Editing an antibody Fv against a bacterial DUF7689 protein

The starting design is an antibody Fv set against a bacterial DUF7689 domain-containing protein, of which the sequence here may be a single domain.

Target: MESLVEVFGGLDYEPCGNNGLESGFEKIALYERDGRFEHAALQTSTGRWRSKMGEGPVIEHPSPESLADGMYGNPTILMRRRRG

Starting design: VH: DVQLQESGPSLVKPSQTLSLTCSVTGDSVSNTEWSWIRKFPGNRLEYMGYVFNEENKFYNPSLKSRISITRDTSKNQYYLDLNSVTTEDTATYYCANDNGEYWGQGTLVTVSA VL: DIVLTQSPATLSVTPGNSVSLSCRASQSVYLFLHWYQQKSHESPRLLIKARKKLASGIPSRFSGSGSGTDFTLSINSVETEDFGMYFCQQVILNNRTFGGGTKLEIK

The two are predicted to dock like this:
């Protein structure tokens, strides 16, 4: 998890406290299980979230929490950056 | 370009509700989360909470059900209500934006009989 | 909740010398730590965001380092305008707690 947070920090992502759609920002949610990174969800322009389900389809879901306690564990880290 | 300014009473009696307004210019209160922070005598800072919208808020558990933070997007303002105040609520109150880049000037509120 | 412990409580320095201020977290906050300066009768001023990113308008003599639980604010060649209070804040949790502060004063 730590090294992935560092990678996104190097891509101008900053800490973020809520999963709401903020004008001019793009957001990611990082999922962990037992302290290990499992998955990243990307916020779309509508405020919904997009996840790649392993080798399965990309799905769109209403919040990071809608996939919580599933195959990817829990969304514990939220980051944002300015678009463009 | 973003400016925040606190307004409200400087003196409140014990058991009353402390109500403060933060007026925001240069950004919209609907765009991001907005915070309240207070500084006690002796230079201790306490994070009080934030509002993003009605479903997305946070309140410091130490303030429990005494605190409410609300917004009015038409006036571009957000508000602090702190119920049942005591002299221990005497502090300088600040409004601030989401990442702490912009702060109001602070308003001293004294709770005294 | 996450407790931030700042040390020392007071740091005396002669202008021109360099100093380091410590902030230790009770649990990992990754890189999600901010540093603020507050002078008498002023609002807090953001110095460093996300452990090491200089805020707009902050002189390059300020720098931040660390990760996880152990963070440092460094001031290279302290100037007279740098005296005042310094606070760290964690932003990993919604309860975005502050440290108790370090007072930087003239020796």

Residues are numbered sequentially along each chain. Binder residues are marked VH or VL, and all others are the target's. Every structure and effect here comes from computation, with nothing measured in a lab.

VH meets a target loop: VH Thr32 hydrogen-bonds to Glu22, VH Glu33 to Asn18 and VH Tyr50 to the Gly17 backbone, while VH Phe52 lies across Asn18, Gly20 and Glu22. VH Asp98 pairs with Arg80 but also sits near the like-charged Glu22. VL Tyr30, VL Leu31 and VL Phe32 cover a largely nonpolar patch that includes helical Val5, loop residue Pro15 and strand residues Ile77 and Met79. Nearby, VL Lys49 and VL Arg51 form salt bridges with Glu14 and Glu6. Each mutant is compared with the parent, the best design up to that point.

1. Q: What does VL Leu93Asn do in CDR-L3? A: The mutant ranks level with the parent, which is kept. Neither leucine nor asparagine holds a consistent contact with the target, so the switch from nonpolar to polar probably has little to act on.

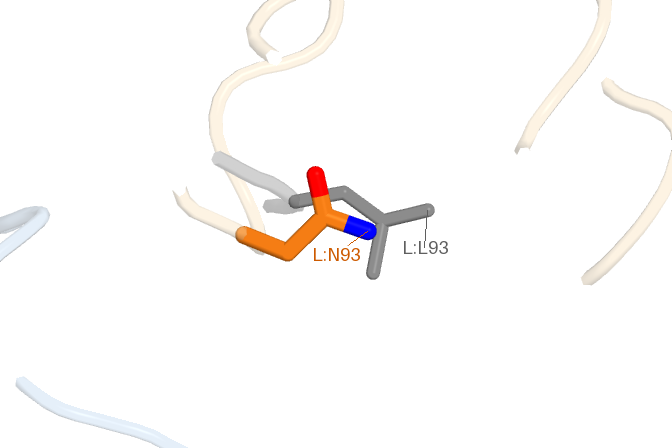
VL Leu93Asn, with no target residue near enough to draw; close-ups show the old side chain in gray, the new in orange and target residues in blue. Each close-up shows one of several predicted models, with close polar atoms joined by dashes; only those that persist from model to model count as bonds in the text.

2. Q: How does VL Phe32Ala fare in CDR-L1? A: The ranking hardly moves, and the parent stays. The ring touches Val5, Pro15, Ile77 and Met79, whereas alanine reaches only Pro15. VH Tyr50 loses its bond to Gly17 and VL Val91 leaves Pro15, but VL Ile92 picks up Ile77 and VL Ser28 bonds to Glu2, which may compensate.

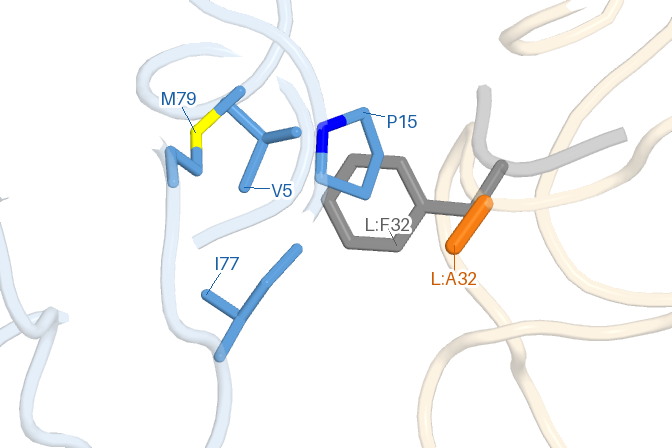
VL Phe32Ala with target Val5, Pro15, Ile77 and Met79.

3. Q: What follows from VH Glu33Tyr in CDR-H1? A: It ranks far worse and is dropped. Glutamate hydrogen-bonds to Asn18, but with tyrosine the complex cannot be modelled reliably. A large, rigid ring may not fit so close to the target loop.

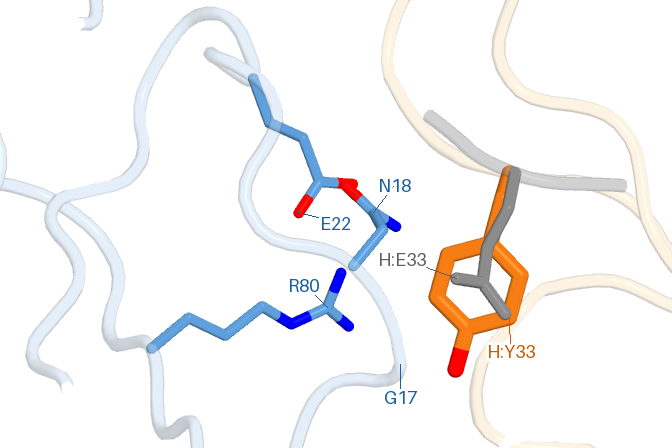
VH Glu33Tyr with target Gly17, Asn18, Glu22 and Arg80.

4. Q: And VH Asn31Trp, in the same CDR? A: This mutant underperforms in silico and is set aside. Asparagine only grazes Leu21, Glu22 and Ser23, and the tryptophan version has no dependable placement. Those faint contacts explain little, though so much bulk could disturb the edge of the interface.

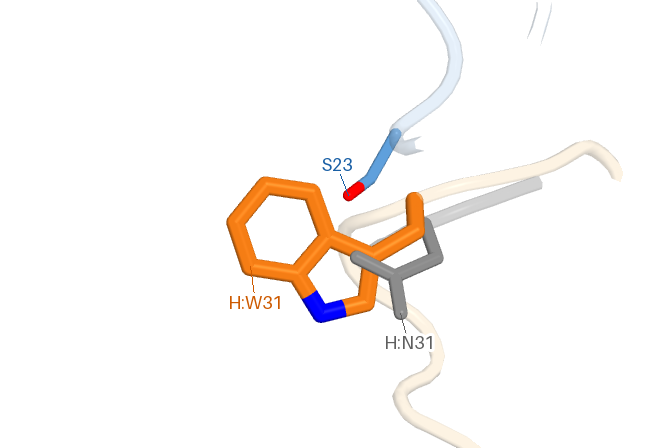
VH Asn31Trp with target Ser23.

5. Q: How does VL Phe32Leu compare? A: It comes out about even, leaving the parent in place. Leucine keeps Pro15 and Ile77 while giving up Val5 and Met79. Among other shifts, VL Lys52 gains a salt bridge to Glu6 and VL Val91 leaves Pro15. With alanine also tolerated, the ring seems dispensable in this parent despite its broad contact.

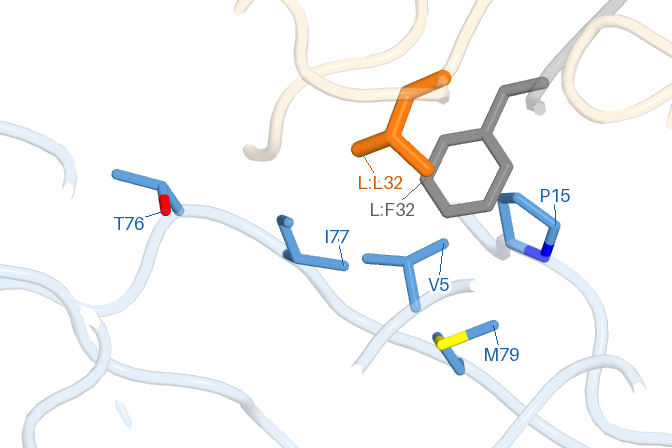
VL Phe32Leu with target Val5, Pro15, Thr76, Ile77 and Met79.

6. Q: What does VH Asp98Met do in CDR-H3? A: The calculation strongly disfavors it, so aspartate stays. Methionine removes both the close approach to negative Glu22 and the salt bridge with Arg80, and the resulting arrangement is too uncertain to read. This polar spot may need a short, polar side chain more than it needs relief from repulsion.

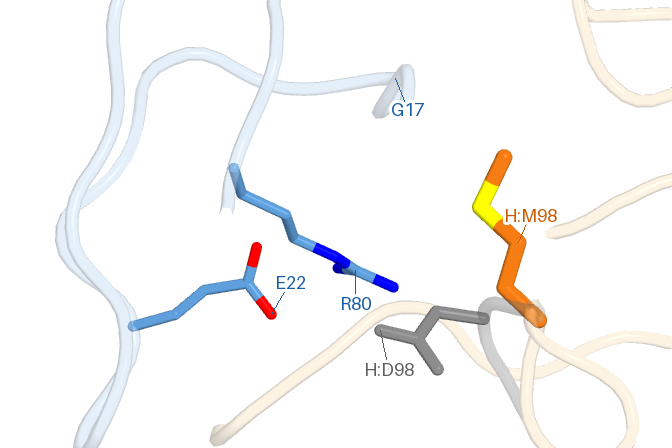
VH Asp98Met with target Gly17, Glu22 and Arg80.

7. Q: What comes of VH Tyr50Trp in CDR-H2? A: It ranks much like the parent and is not adopted. Tyrosine's hydrogen bond to the Gly17 backbone gives way to a larger ring resting against Gly17 and Asn18. VH Glu33 gains bonds to the backbones of both, while VH Thr32 loses its bond to Glu22 and VL contacts shuffle. The exchanges appear to cancel.

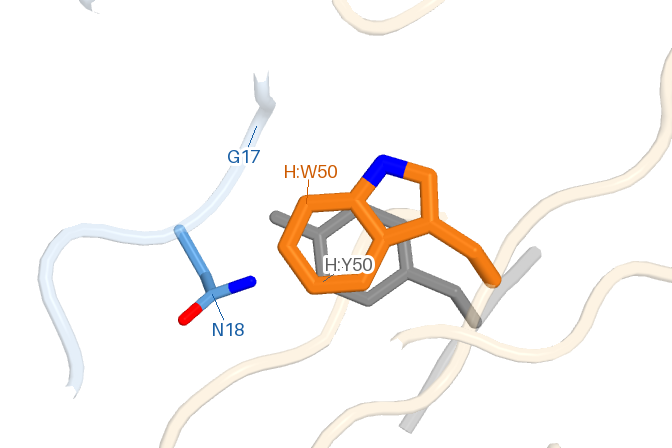
VH Tyr50Trp with target Gly17 and Asn18.

8. Q: How does VH Phe52Arg fare, also in CDR-H2? A: It is a far poorer predicted binder and is discarded. Phenylalanine spans Asn18, Gly20 and Glu22, while arginine yields no trustworthy model of the complex. Although Glu22 offers an opposite charge, a flexible cation apparently cannot replace a flat, nonpolar face on this loop.

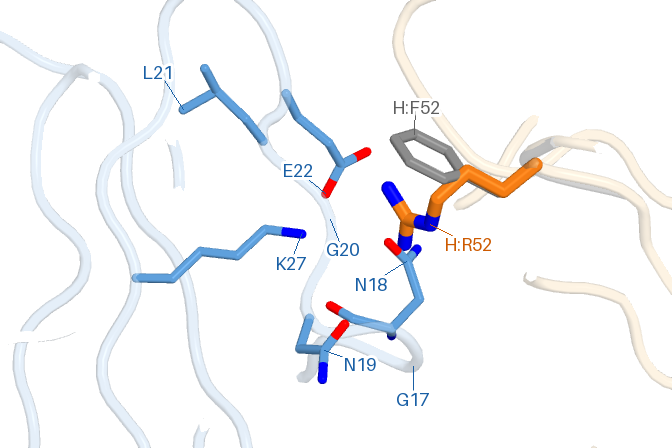
VH Phe52Arg, laid onto the parent's pose, with target Gly17 through Glu22 and Lys27.

9. Q: What is the effect of VH Glu33Ala? A: The mutant outperforms in silico and becomes the parent. Alanine sits against Asn18, whose hydrogen bond now comes from VH Asp98, and VL Arg96 reaches Gly17. Given the tyrosine result, a small side chain probably lets the target loop settle in, and removing an acid near Glu22 may also help. VL Phe32 loses Val5 and VH Asp98 loses its salt bridge to Arg80, so that bridge is apparently not essential.

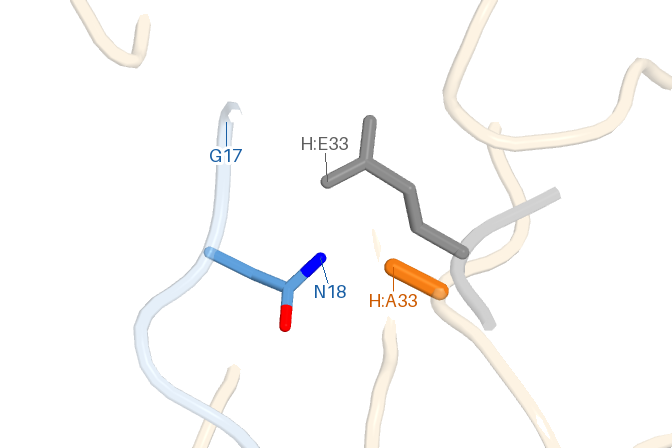
VH Glu33Ala with target Gly17 and Asn18.

10. Q: With VH Ala33 in place, what does VL Lys53Tyr do in CDR-L2? A: It ranks lower, and lysine is retained. Lysine only brushes Gly9 and Tyr13, tyrosine finds no lasting partner, and VL Val91 slips off Pro15. The contacts offer no clear cause, though a positive charge may suit this acidic target.

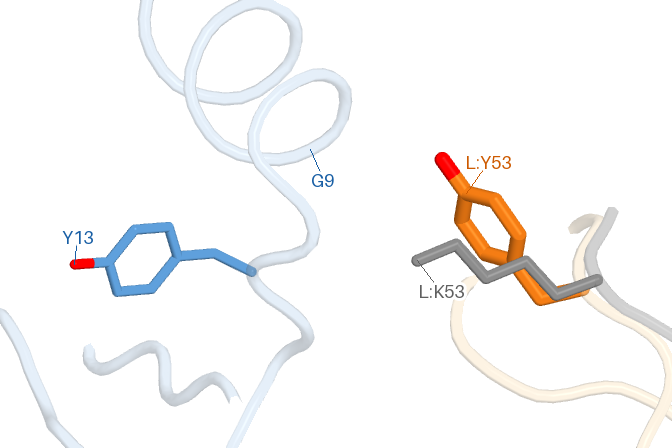
VL Lys53Tyr with target Gly9 and Tyr13.

11. Q: What about VH Asn31Leu? A: The calculation has no real preference, so the parent stands. Asparagine skims Glu22 and Ser23, and leucine skims Leu21 and Glu22. This rim position seems to accept a medium side chain of either polarity, whereas the much larger tryptophan was disfavored in the earlier parent.

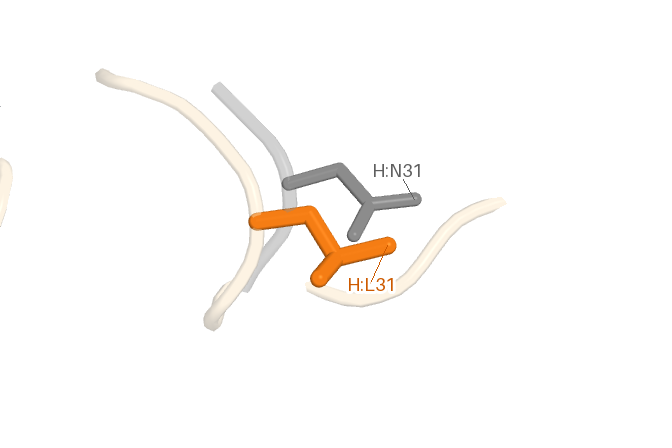
VH Asn31Leu, with no target residue near enough to draw.

12. Q: How does VH Phe52Val turn out? A: It ranks worse and is not kept. Of the ring's partners, Asn18, Gly20 and Glu22, valine holds only Gly20. VH Ala33 and VH Asp98 also lose Asn18, while the backbones of VH Asn31 and VH Ala33 bond to Ser23 and Glu22. The loop appears to shift, suggesting that nonpolar character without the ring's breadth is not enough.

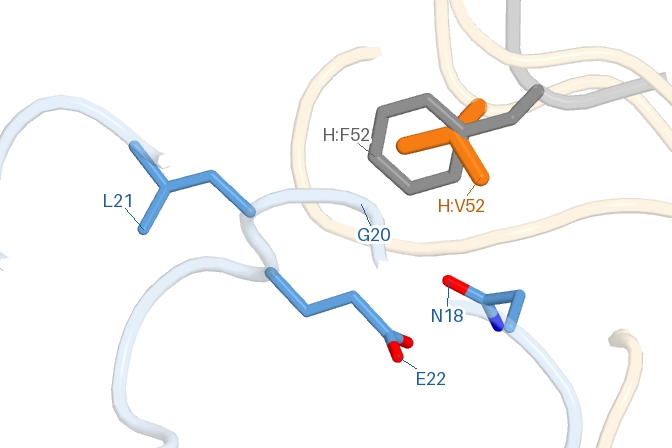
VH Phe52Val with target Asn18, Gly20, Leu21 and Glu22.

13. Q: What happens with VL Tyr30Glu in CDR-L1? A: The mutant falls far below the parent and is dropped. Tyrosine lies against Met1, Glu2, Val5 and Ile77 and here hydrogen-bonds to Glu32. With glutamate, no binding mode is predicted with any assurance. Losing the ring probably costs that broad fit, and an acid beside Glu2 and Glu32 would add repulsion.

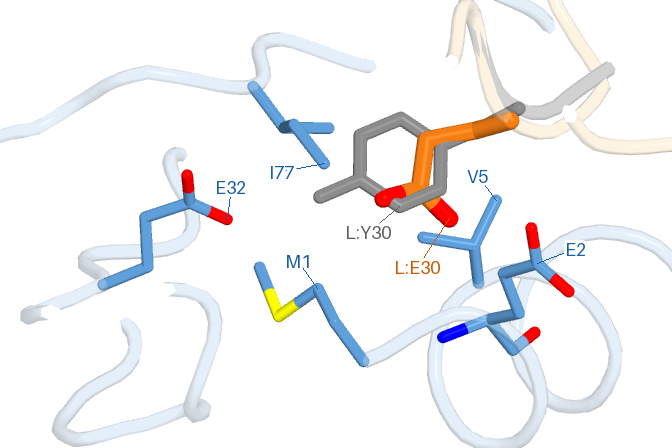
VL Tyr30Glu with target Met1, Glu2, Val5, Glu32 and Ile77.

14. Q: What does VH Asn56Lys change in CDR-H2? A: The ranking is essentially unchanged, and asparagine stays. Lysine preserves the hydrogen bond to Asn19 and lays its longer chain along Asn19 and Gly20. The added contact seems to count for little at this spot.

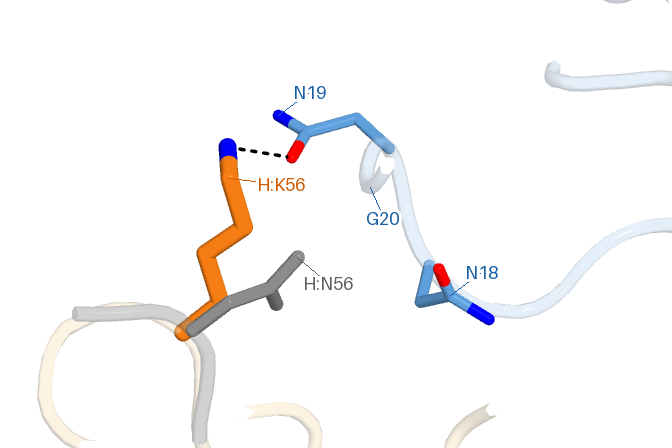
VH Asn56Lys with target Asn18, Asn19 and Gly20.

15. Q: Where does VH Phe52Ser land? A: It ranks far lower, so phenylalanine remains. Small, polar serine cannot offer the ring's cover of Asn18, Gly20 and Glu22, and the binder's placement becomes uncertain. Together with arginine and valine, this suggests that the site needs both breadth and nonpolar character.

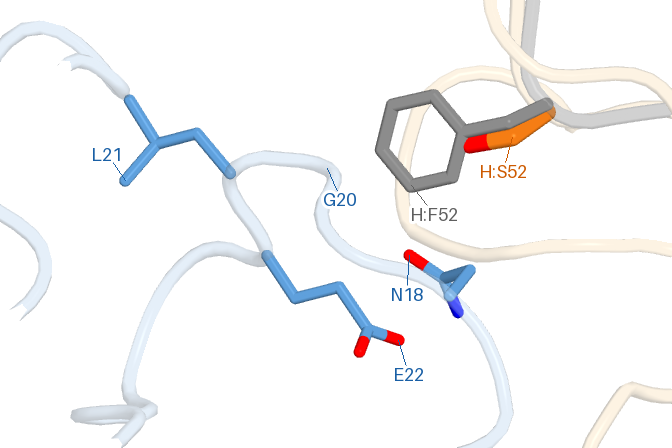
VH Phe52Ser, laid onto the parent's pose, with target Asn18, Gly20, Leu21 and Glu22.

16. Q: What does VL Leu31Phe do in CDR-L1? A: It is a far better predicted binder and becomes the parent. Phenylalanine keeps leucine's contacts with Val5 and Pro15 and extends to Gly9 and Met79. VL Phe32 regains Val5, VL Leu93 reaches Thr76 and VL Ser28 bonds to Glu2. The ring likely fills nonpolar space between helix, loop and strand, with the lack of a side chain at Gly9 leaving it room.

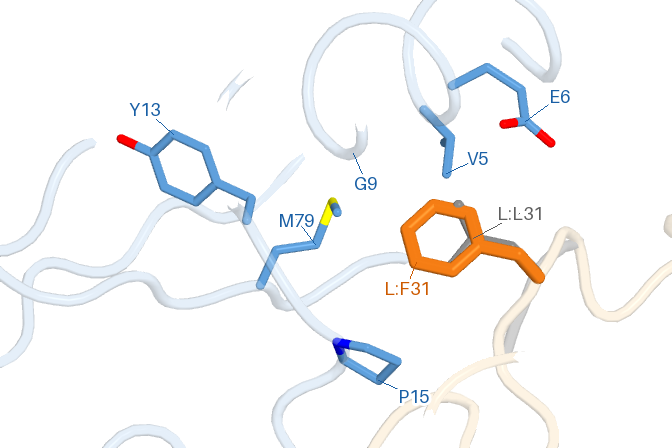
VL Leu31Phe with target Val5, Glu6, Gly9, Tyr13, Pro15 and Met79.

17. Q: With VH Ala33 and VL Phe31 carried forward, how does VH Asn56Leu fare? A: It is neither favored nor disfavored, and the parent holds. Leucine touches Asn19 without the hydrogen bond, while VH Tyr50 regains its bond to the Gly17 backbone. As lysine was also neutral, the position seems fairly indifferent to chemistry.

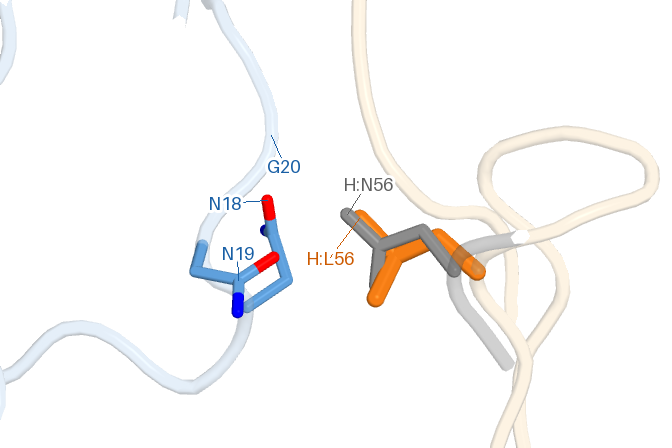
VH Asn56Leu with target Asn18, Asn19 and Gly20.

18. Q: What results from VL Tyr30Met? A: It underperforms by a wide margin in silico and is not adopted. Methionine keeps Glu2, Val5 and Ile77 but loses Met1. VL Leu93 leaves Thr76 and Ile77, and VH Phe52 leaves Glu22, although VL Ile92 gains Ile77 and VH Tyr50 bonds to Gly17. Since both a charged and a nonpolar replacement rank far worse, tyrosine's rigid ring probably helps to position the whole Fv.

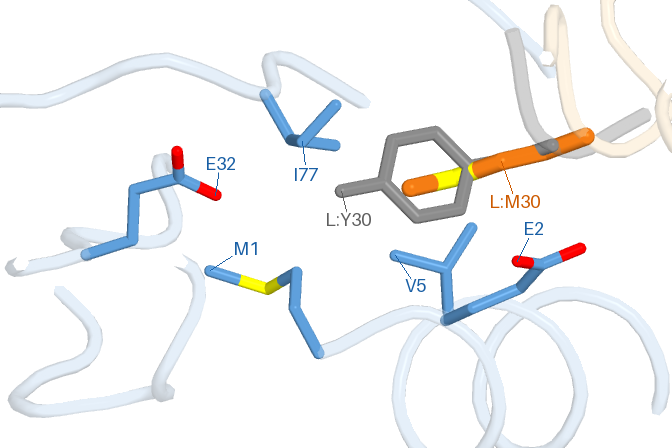
VL Tyr30Met with target Met1, Glu2, Val5, Glu32 and Ile77.

The best design overall is VH Glu33Ala/VL Leu31Phe, which ranks far higher than the start and has a confidently predicted interface.

Final design: VH: DVQLQESGPSLVKPSQTLSLTCSVTGDSVSNTAWSWIRKFPGNRLEYMGYVFNEENKFYNPSLKSRISITRDTSKNQYYLDLNSVTTEDTATYYCANDNGEYWGQGTLVTVSA VL: DIVLTQSPATLSVTPGNSVSLSCRASQSVYFFLHWYQQKSHESPRLLIKARKKLASGIPSRFSGSGSGTDFTLSINSVETEDFGMYFCQQVILNNRTFGGGTKLEIK

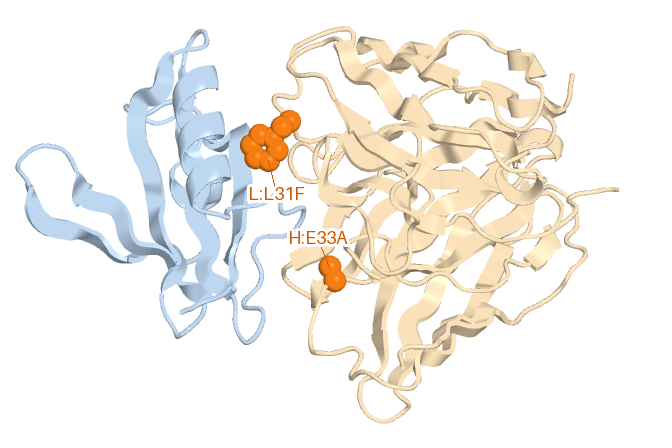
The final complex, with the target in pale blue, the binder in pale orange and the side chains that differ from the start as orange spheres.

Against this target, the predictions favor aromatic cover on two surfaces. On the nonpolar patch, they favor tyrosine at VL 30, over Met1, Glu2, Val5 and Ile77, and phenylalanine at VL 31, reaching Val5, Gly9, Pro15 and Met79. On the loop from Gly17 to Glu22, they favor phenylalanine at VH 52, a small residue at VH 33 and aspartate at VH 98, which hydrogen-bonds to Asn18 in the final model.

VL 32, VL 93, VH 50 and VH 56 tolerate the replacements tried, although only VH 56 is tested with VL Phe31 present, and VL Leu93 ends up against Thr76, Ile77 and Leu78. The predictions advise against giving up the rings at VL 30 and VH 52, adding large aromatics at VH 31 or VH 33, and putting methionine at VH 98 or tyrosine at VL 53.